# Designing a nanobody against an antibiotic biosynthesis monooxygenase family protein

The target is an antibiotic biosynthesis monooxygenase family protein from Desulfobacterales, or possibly one domain of it.

Target sequence: MAMYVKMVFLKLKENNIIKFQDTYVKEVIPLVTSHKGNRFTHLLLDRDNDNEAISITAWDKKKDFEAYLNSGDFKKTSDKYSSMYIEPPIEKSYEVVASSDPLIIRIF

Starting nanobody, numbered sequentially along the chain: QVQLVESGGGLVRTGGSLRLSCAASGSISSFLDYKWYRQAPGLQREWIATITFTGSTWYASSVEGRFTGSRENEETVYLYLNNLEPEDTAVYYCEVSDWISSESYWGQGTQVTVSS

Here is the predicted structure of the unmutated complex.
Amino acid sequence: MAMYVKMVFLKLKENNIIKFQDTYVKEVIPLVTSHKGNRFTHLLLDRDNDNEAISITAWDKKKDFEAYLNSGDFKKTSDKYSSMYIEPPIEKSYEVVASSDPLIIRIF
Amino acid sequence: QVQLVESGGGLVRTGGSLRLSCAASGSISSFLDYKWYRQAPGLQREWIATITFTGSTWYASSVEGRFTGSRENEETVYLYLNNLEPEDTAVYYCEVSDWISSESYWGQGTQVTVSS
Repeated sequence: MAMYVKMVFLKLKENNIIKFQDTYVKEVIPLVTSHKGNRFTHLLLDRDNDNEAISITAWDKKKDFEAYLNSGDFKKTSDKYSSMYIEPPIEKSYEVVASSDPLIIRIF
Repeated sequence: QVQLVESGGGLVRTGGSLRLSCAASGSISSFLDYKWYRQAPGLQREWIATITFTGSTWYASSVEGRFTGSRENEETVYLYLNNLEPEDTAVYYCEVSDWISSESYWGQGTQVTVSS
């Protein structure tokens, strides 16, 4: 089973990164991690561009991420915080094909 | 697989208006982001508008206030072009990105020509 990773690239209006980080910790992490199959939920800050961030969510299966989207929780979060963004979020998906943690990569 | 067809282009006078359509078919999800681009002869393709699956809209500064994007449903979005000027002459393209598959698809474009 290959872990499914969704990265959401965010560009925040100046003066919103600290507020967004606080919201992510208090609201986004508890919400996303309550969904079946979420392995981890991380917010990365770009140290060279302090208004840029990446929300990384990892899932046991692509279908688990799909169920999360169908729940409406991502839309509610996006609608609530879209005023903090300079531009629409950009998403990319990945499959974990190599890891230092053998439990993350299922070898058949 | 998603196929996109743009339509609604044509020849209009300066100051005129057009409505462009982008129609998606195939494996349609509820998580499609639609983007509009245009390309004038000899220039690079320019992003002009985004309509997200969450309903938010964004515009490039070159068209903000004159162009309006809207989503009718999961399969159809519009771009309303108002107060057109000769500099708006271009082929207009629609791109869709699906948050489920993470795949993107492009249409073939529709020509907009603005005469003096």

All structures and binding effects here are predictions, not measurements, and may be mistaken.

## Mutant 1

What happens when the nanobody takes W58L in CDR2 and W99K in CDR3?

Predicted affinity decreases sharply, so the starting design remains the current lead. There, binder W58 rests on target E87 and P88, while binder W99 lies against target V8, F74 and E91 and makes a backbone hydrogen bond to K6. The mutant has no reliable pose, perhaps because neither replacement offers a broad aromatic face.

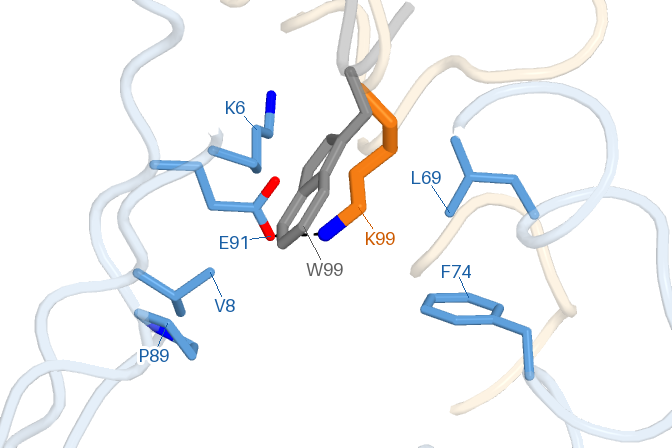
W99K near target K6, V8, F74 and E91, with the old side chain gray, the new one orange and target residues blue. In every panel, a dashed line is a polar contact in that particular model; some don't hold up in repeat predictions, and the text doesn't count them.

## Mutant 2

How does the binder fare with T54D in CDR2 and W99V?

It underperforms badly in silico. Binder T54 normally touches target K75 and forms a backbone hydrogen bond with it. Aspartate could in principle pair with that lysine, but no dependable pose shows it doing so. Valine is hydrophobic, yet probably too small to cover target V8 and F74 as tryptophan does.

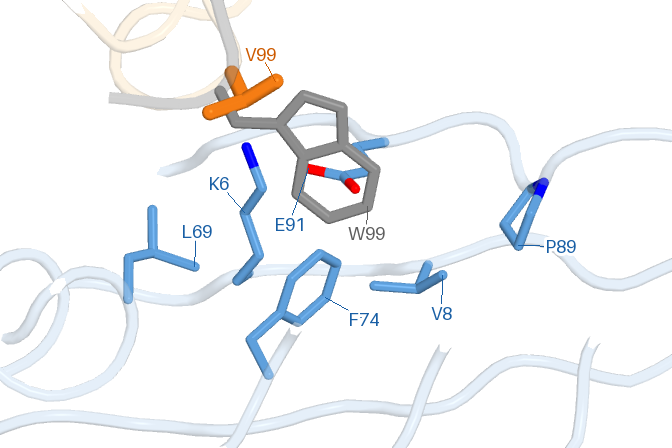
W99V beside target K6, V8, F74 and E91.

## Mutant 3

Do W58R and W99N help or hurt the nanobody?

They are expected to hurt greatly. Arginine might complement target E87, but the mutant cannot be placed with confidence. With polar side chains replacing both tryptophans, lost packing against target P88, V8 and F74 is a plausible cause.

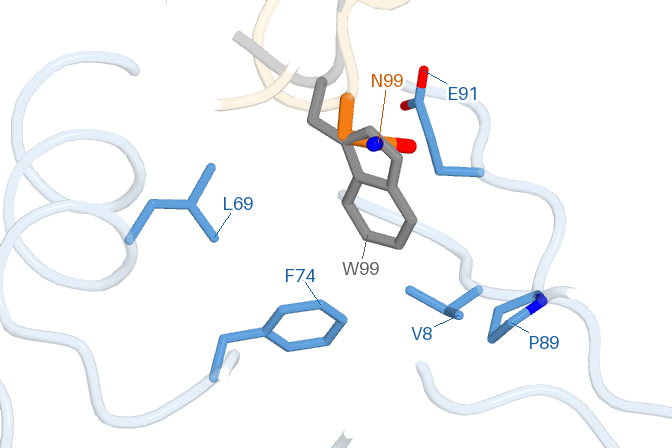
W99N laid onto the current lead's pose, near target V8, F74 and E91.

## Mutant 4

What follows from D98P and I100V, both in CDR3?

The pair is predicted to be strongly deleterious. In the current lead, D98 only grazes target E91, and I100 leans on target E66. Proline restricts the backbone and could distort the loop carrying W99, while valine offers less surface than isoleucine. With no trustworthy pose, both explanations remain guesses.

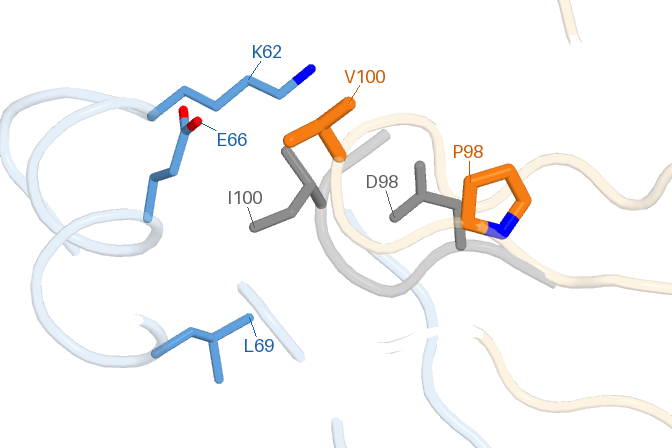
I100V and D98P overlaid on the current lead's pose, with target K62, E66 and L69.

## Mutant 5

How does T54V, combined with S101K in CDR3, compare with the current lead?

It is inferior by the score, though by less than the preceding mutants. Its binding position is uncertain. Valine keeps threonine's shape but lacks its hydroxyl, at a site touching target K75. Binder S101 lightly brushes target K62 and S93, so a lysine there might be repelled by K62.

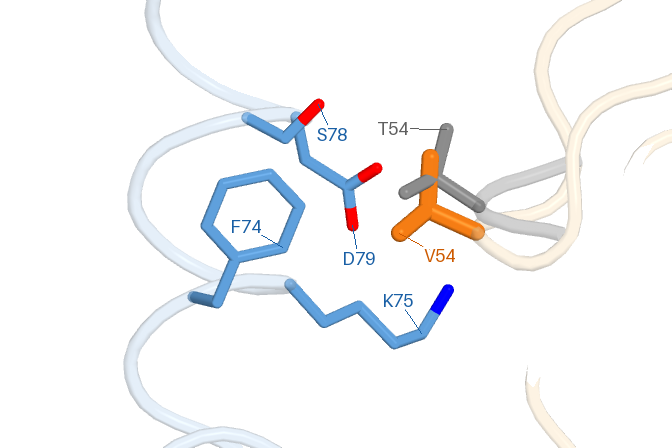
T54V next to target F74, K75, S78 and D79.

## Mutant 6

What is the effect of I100F and S102R in CDR3?

A large decrease in predicted affinity results. Binder I100 ordinarily meets target E66, and S102 hydrogen-bonds to target K6, E91 and S93. No convincing pose emerges for the mutant. Arginine may be too long for the polar site that serine occupies, and the rigid phenylalanine ring could add crowding.

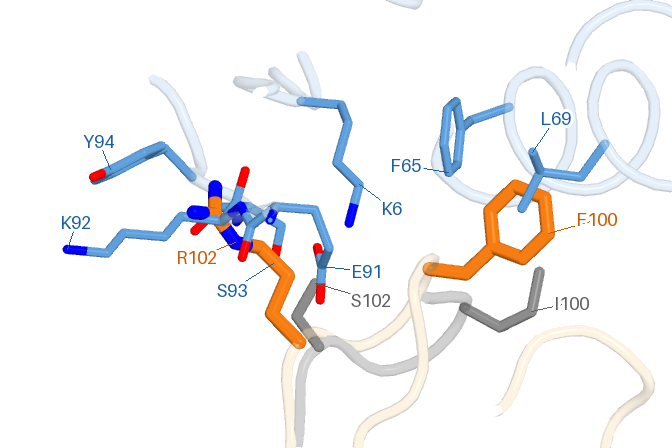
I100F and S102R placed on the current lead's pose, near target K6, F65, L69, E91 and S93.

## Mutant 7

Where does a binder with W99D and S102L stand?

It is far inferior by the score, and its contacts cannot be assigned. Aspartate would bring a charge to where tryptophan covers target V8 and F74, close to the like-charged E91. Leucine has no hydroxyl to offer target K6, E91 or S93. Either mismatch could account for the loss.

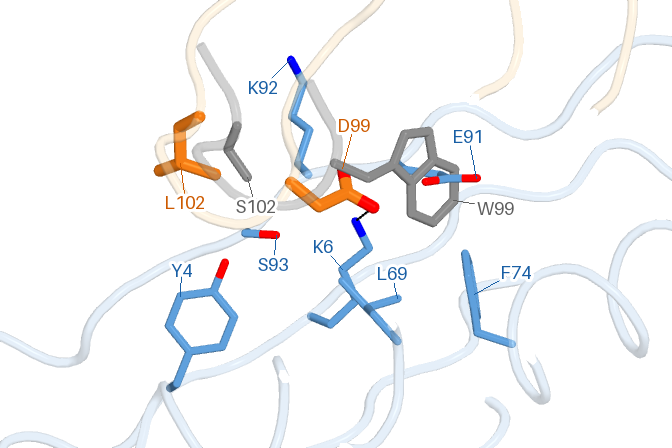
W99D and S102L among target K6, F74, E91 and S93.

## Mutant 8

What if F31M in CDR1 accompanies S102R?

This combination is expected to hurt severely. Binder F31 sits against target L69 and N70, and flexible methionine may replace its flat ring poorly, though no clear pose shows this. Both mutants carrying S102R fall far behind, which casts suspicion on the arginine without isolating it.

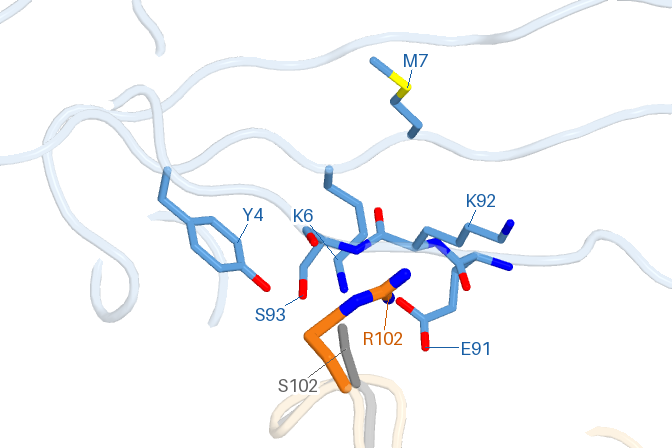
S102R superimposed on the current lead's pose, beside target Y4, K6, E91 and S93.

## Mutant 9

How does the nanobody respond to D98N and S102Y?

Its predicted affinity decreases steeply, and it finds no settled pose. Asparagine removes a negative charge near target E91, seemingly a mild change. Tyrosine retains a hydroxyl but holds it much farther from the backbone than serine does, probably out of position for target K6, E91 and S93.

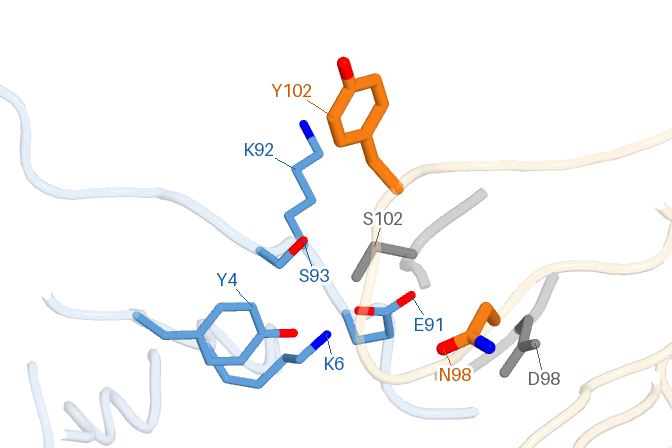
S102Y and D98N laid over the current lead's pose, with target K6, E91 and S93.

## Mutant 10

What do the binder changes F31L and S101A do together?

They are predicted to be deleterious, though less so than most earlier pairs. Leucine gives up the ring that meets target L69 and N70, and alanine removes a hydroxyl near target K62 and S93. The ring's fuller contact makes it the likelier loss, but the mutant's placement is too uncertain to tell.

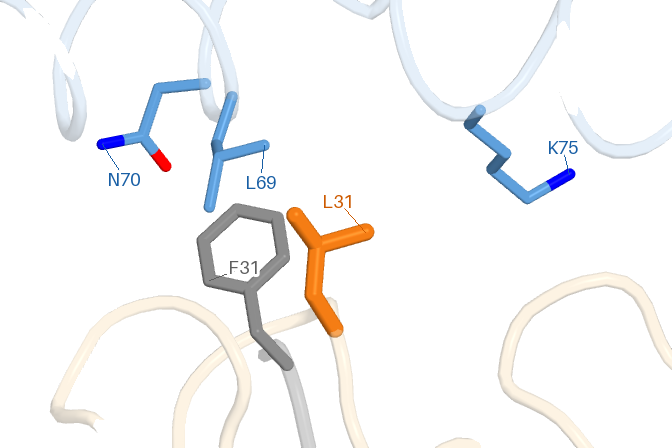
F31L alongside target L69, N70 and K75.

## Mutant 11

Which way does the prediction move with D33P in CDR1 and W58F?

The mutant underperforms in silico by a wide margin, leaving the starting design as the current lead. Binder D33 has no consistent target contact, so any harm from proline is probably indirect, through backbone shape. Phenylalanine keeps a ring at the position facing target E87 and P88, but there is no reliable pose in which to inspect it.

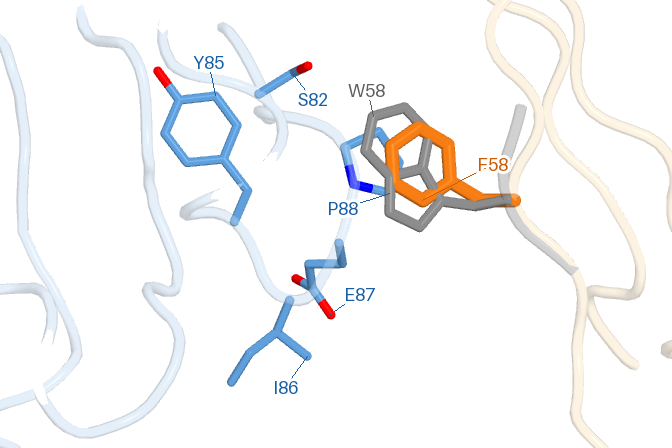
W58F mapped onto the current lead's pose, near target Y85, E87 and P88.

## Mutant 12

And which way does it move with S30A in CDR1 and W58F?

Predicted affinity increases, and this mutant becomes the current lead, carrying both changes forward. Binder F58 keeps the contacts with target E87 and P88 and adds Y85. Nearby, binder S56 gains a hydrogen bond to target S82, while binder position 30 has no lasting contact before or after.

The smaller ring may let CDR2 settle more closely, although S30A could also contribute. Since W58F is tolerated here, D33P is the likely problem in mutant 11.

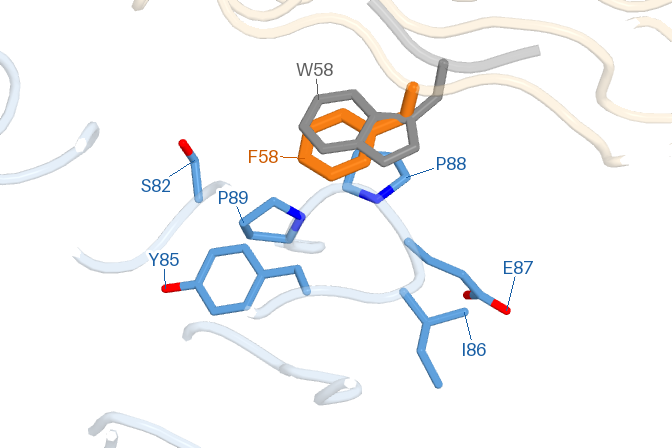
W58F with target S82, Y85, E87 and P88.

## Mutant 13

What comes of adding I100Y and S101A to the new lead?

They are expected to hurt substantially. Binder I100 now lies against both E66 and L69 of the target, while S101 only skims target K62 and S93. The mutant lacks a credible pose. As with I100F, an aromatic ring may fit this spot poorly, but neither change is tested alone.

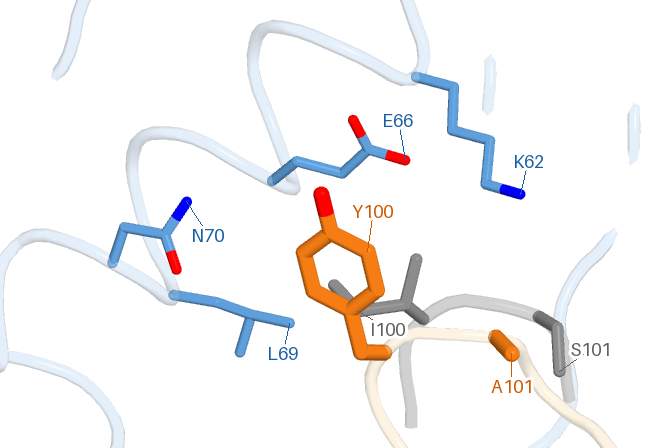
I100Y and S101A near target K62, E66, L69 and N70.

## Mutant 14

How do F58G and W99R affect the binder?

The result is greatly inferior by the score, with no well-defined binding position. Glycine removes the whole side chain that meets target Y85, E87 and P88. Arginine could attract target E91, but it would also bring positive charge near K6 and probably suits the nonpolar V8 and F74 poorly.

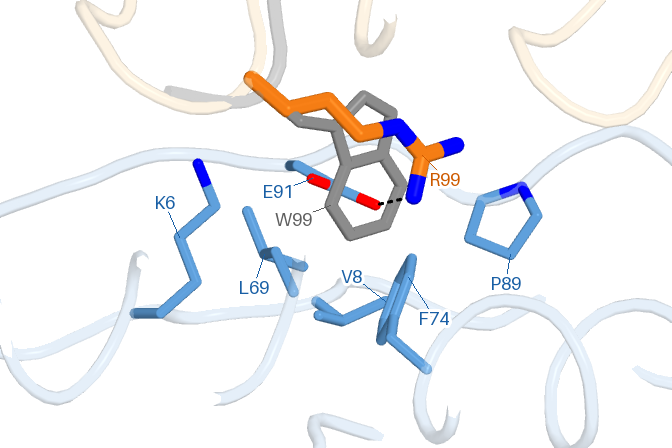
W99R amid target K6, V8, F74 and E91.

## Mutant 15

What happens with D98H and W99Y in CDR3?

These changes are predicted to be highly deleterious. Tyrosine is aromatic, but its single ring may not span target V8, F74 and E91 as tryptophan does. Histidine replaces a residue that scarcely reaches target E91, and it might disturb the loop. The pose is too doubtful to support either idea.

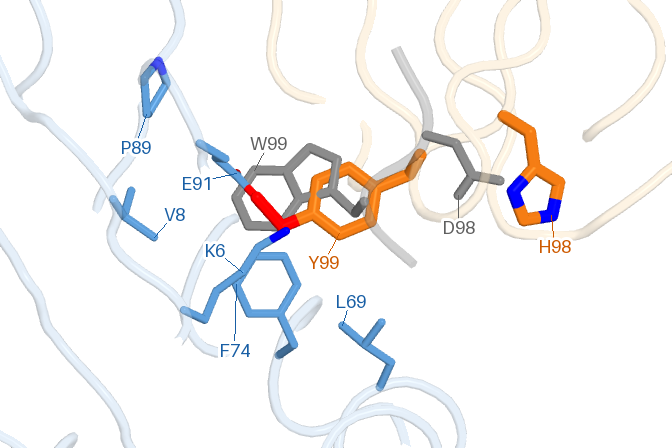
W99Y and D98H beside target K6, V8, F74 and E91.

## Mutant 16

How does a mutant with T52L and S56A, both in CDR2, perform?

It outperforms the current lead in silico and takes its place, so both changes are kept. Binder T52 hardly reaches target P88, whereas L52 rests against P89. Binder A56 loses serine's hydrogen bond to target S82 and only brushes that residue. Elsewhere, binder I100 gains a backbone hydrogen bond to target K62.

Leucine suits proline's nonpolar ring, and the new contacts may outweigh the lost bond, but the two changes cannot be credited separately.

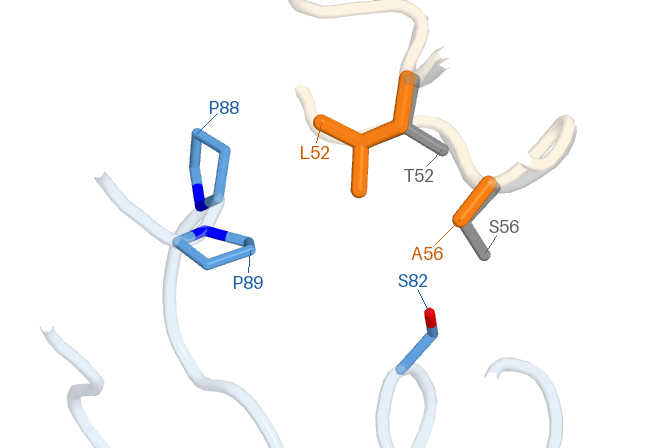
T52L and S56A with target S82, P88 and P89.

## Mutant 17

What do F31I and F58Y do to this lead?

Predicted affinity decreases markedly. Binder F58 now contacts target Y85, E87, P88 and P89, a setting that may leave little room for tyrosine's hydroxyl. Branched isoleucine may also fit target L69 and N70 less well than phenylalanine. No firm pose is available to check either possibility.

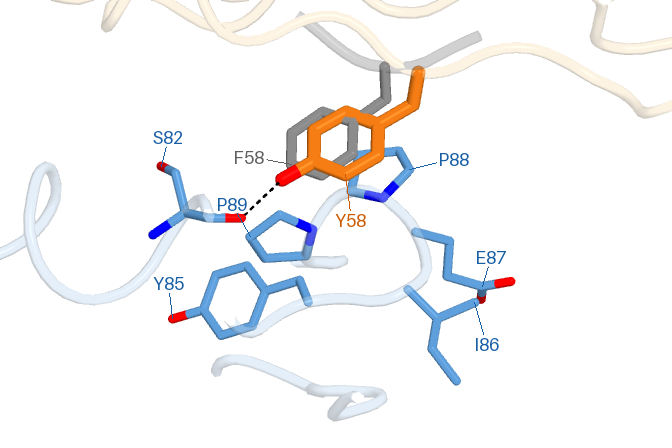
F58Y next to target Y85, E87, P88 and P89.

## Mutant 18

How does the nanobody fare with F31L and T54L?

It underperforms heavily in silico, and the current lead stands. In that lead, T54 touches target F74 and K75 and keeps its backbone hydrogen bond to K75. The mutant's contacts are unresolved, but a larger leucine could crowd this site, while F31L again removes the ring facing target L69 and N70.

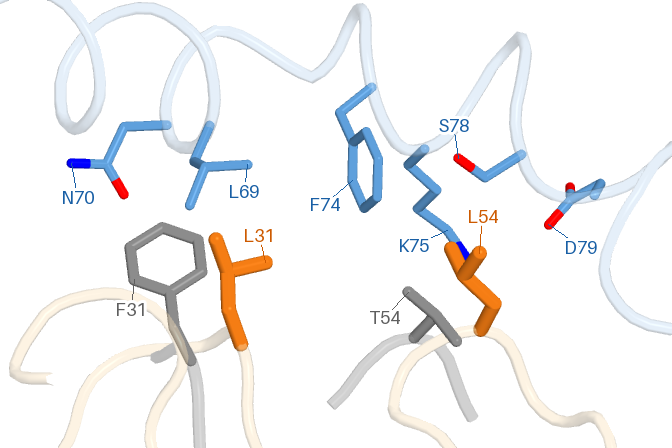
T54L and F31L near target L69, N70, F74 and K75.

## The resulting design

The best design carries S30A, T52L, S56A and W58F. It is far superior to the start by the score, and its interface is predicted with moderate confidence.

Final sequence: QVQLVESGGGLVRTGGSLRLSCAASGSISAFLDYKWYRQAPGLQREWIATILFTGATFYASSVEGRFTGSRENEETVYLYLNNLEPEDTAVYYCEVSDWISSESYWGQGTQVTVSS

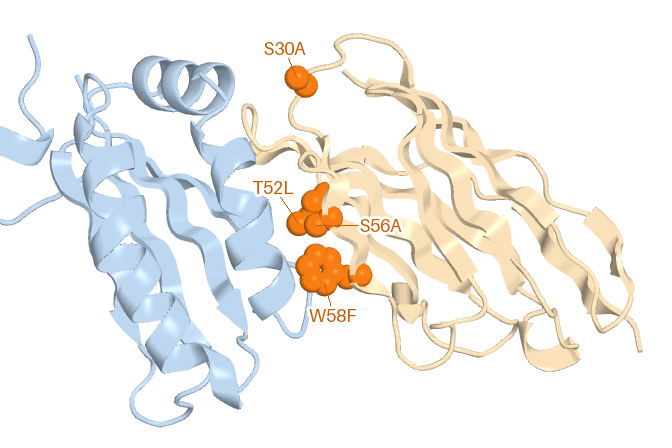
The whole final complex, with the target pale blue, the binder pale orange and side chains that differ from the start as orange spheres.

## What this target wants from a binder

In CDR3, the predictions favor tryptophan at 99, covering target V8, F74 and E91, with a backbone hydrogen bond to K6. They also favor isoleucine at 100 against target E66 and L69, and a small polar serine at 102, which in the final design hydrogen-bonds to target S93.

In CDR2, they favor phenylalanine at 58 and leucine at 52, giving hydrophobic contact along the target stretch from Y85 to P89. Binder T50, framework W47 and F53, all left unvaried, add support, the first two on target P88 and the last on F74. Threonine remains preferred at binder position 54, beside target F74 and K75, as does phenylalanine at 31, against target L69 and N70.

The predictions argue against replacing binder W99 or F31, enlarging S102, putting a ring at 100, or introducing proline at 33 or 98. Because every mutant pairs two changes, each of these single-position preferences is an inference.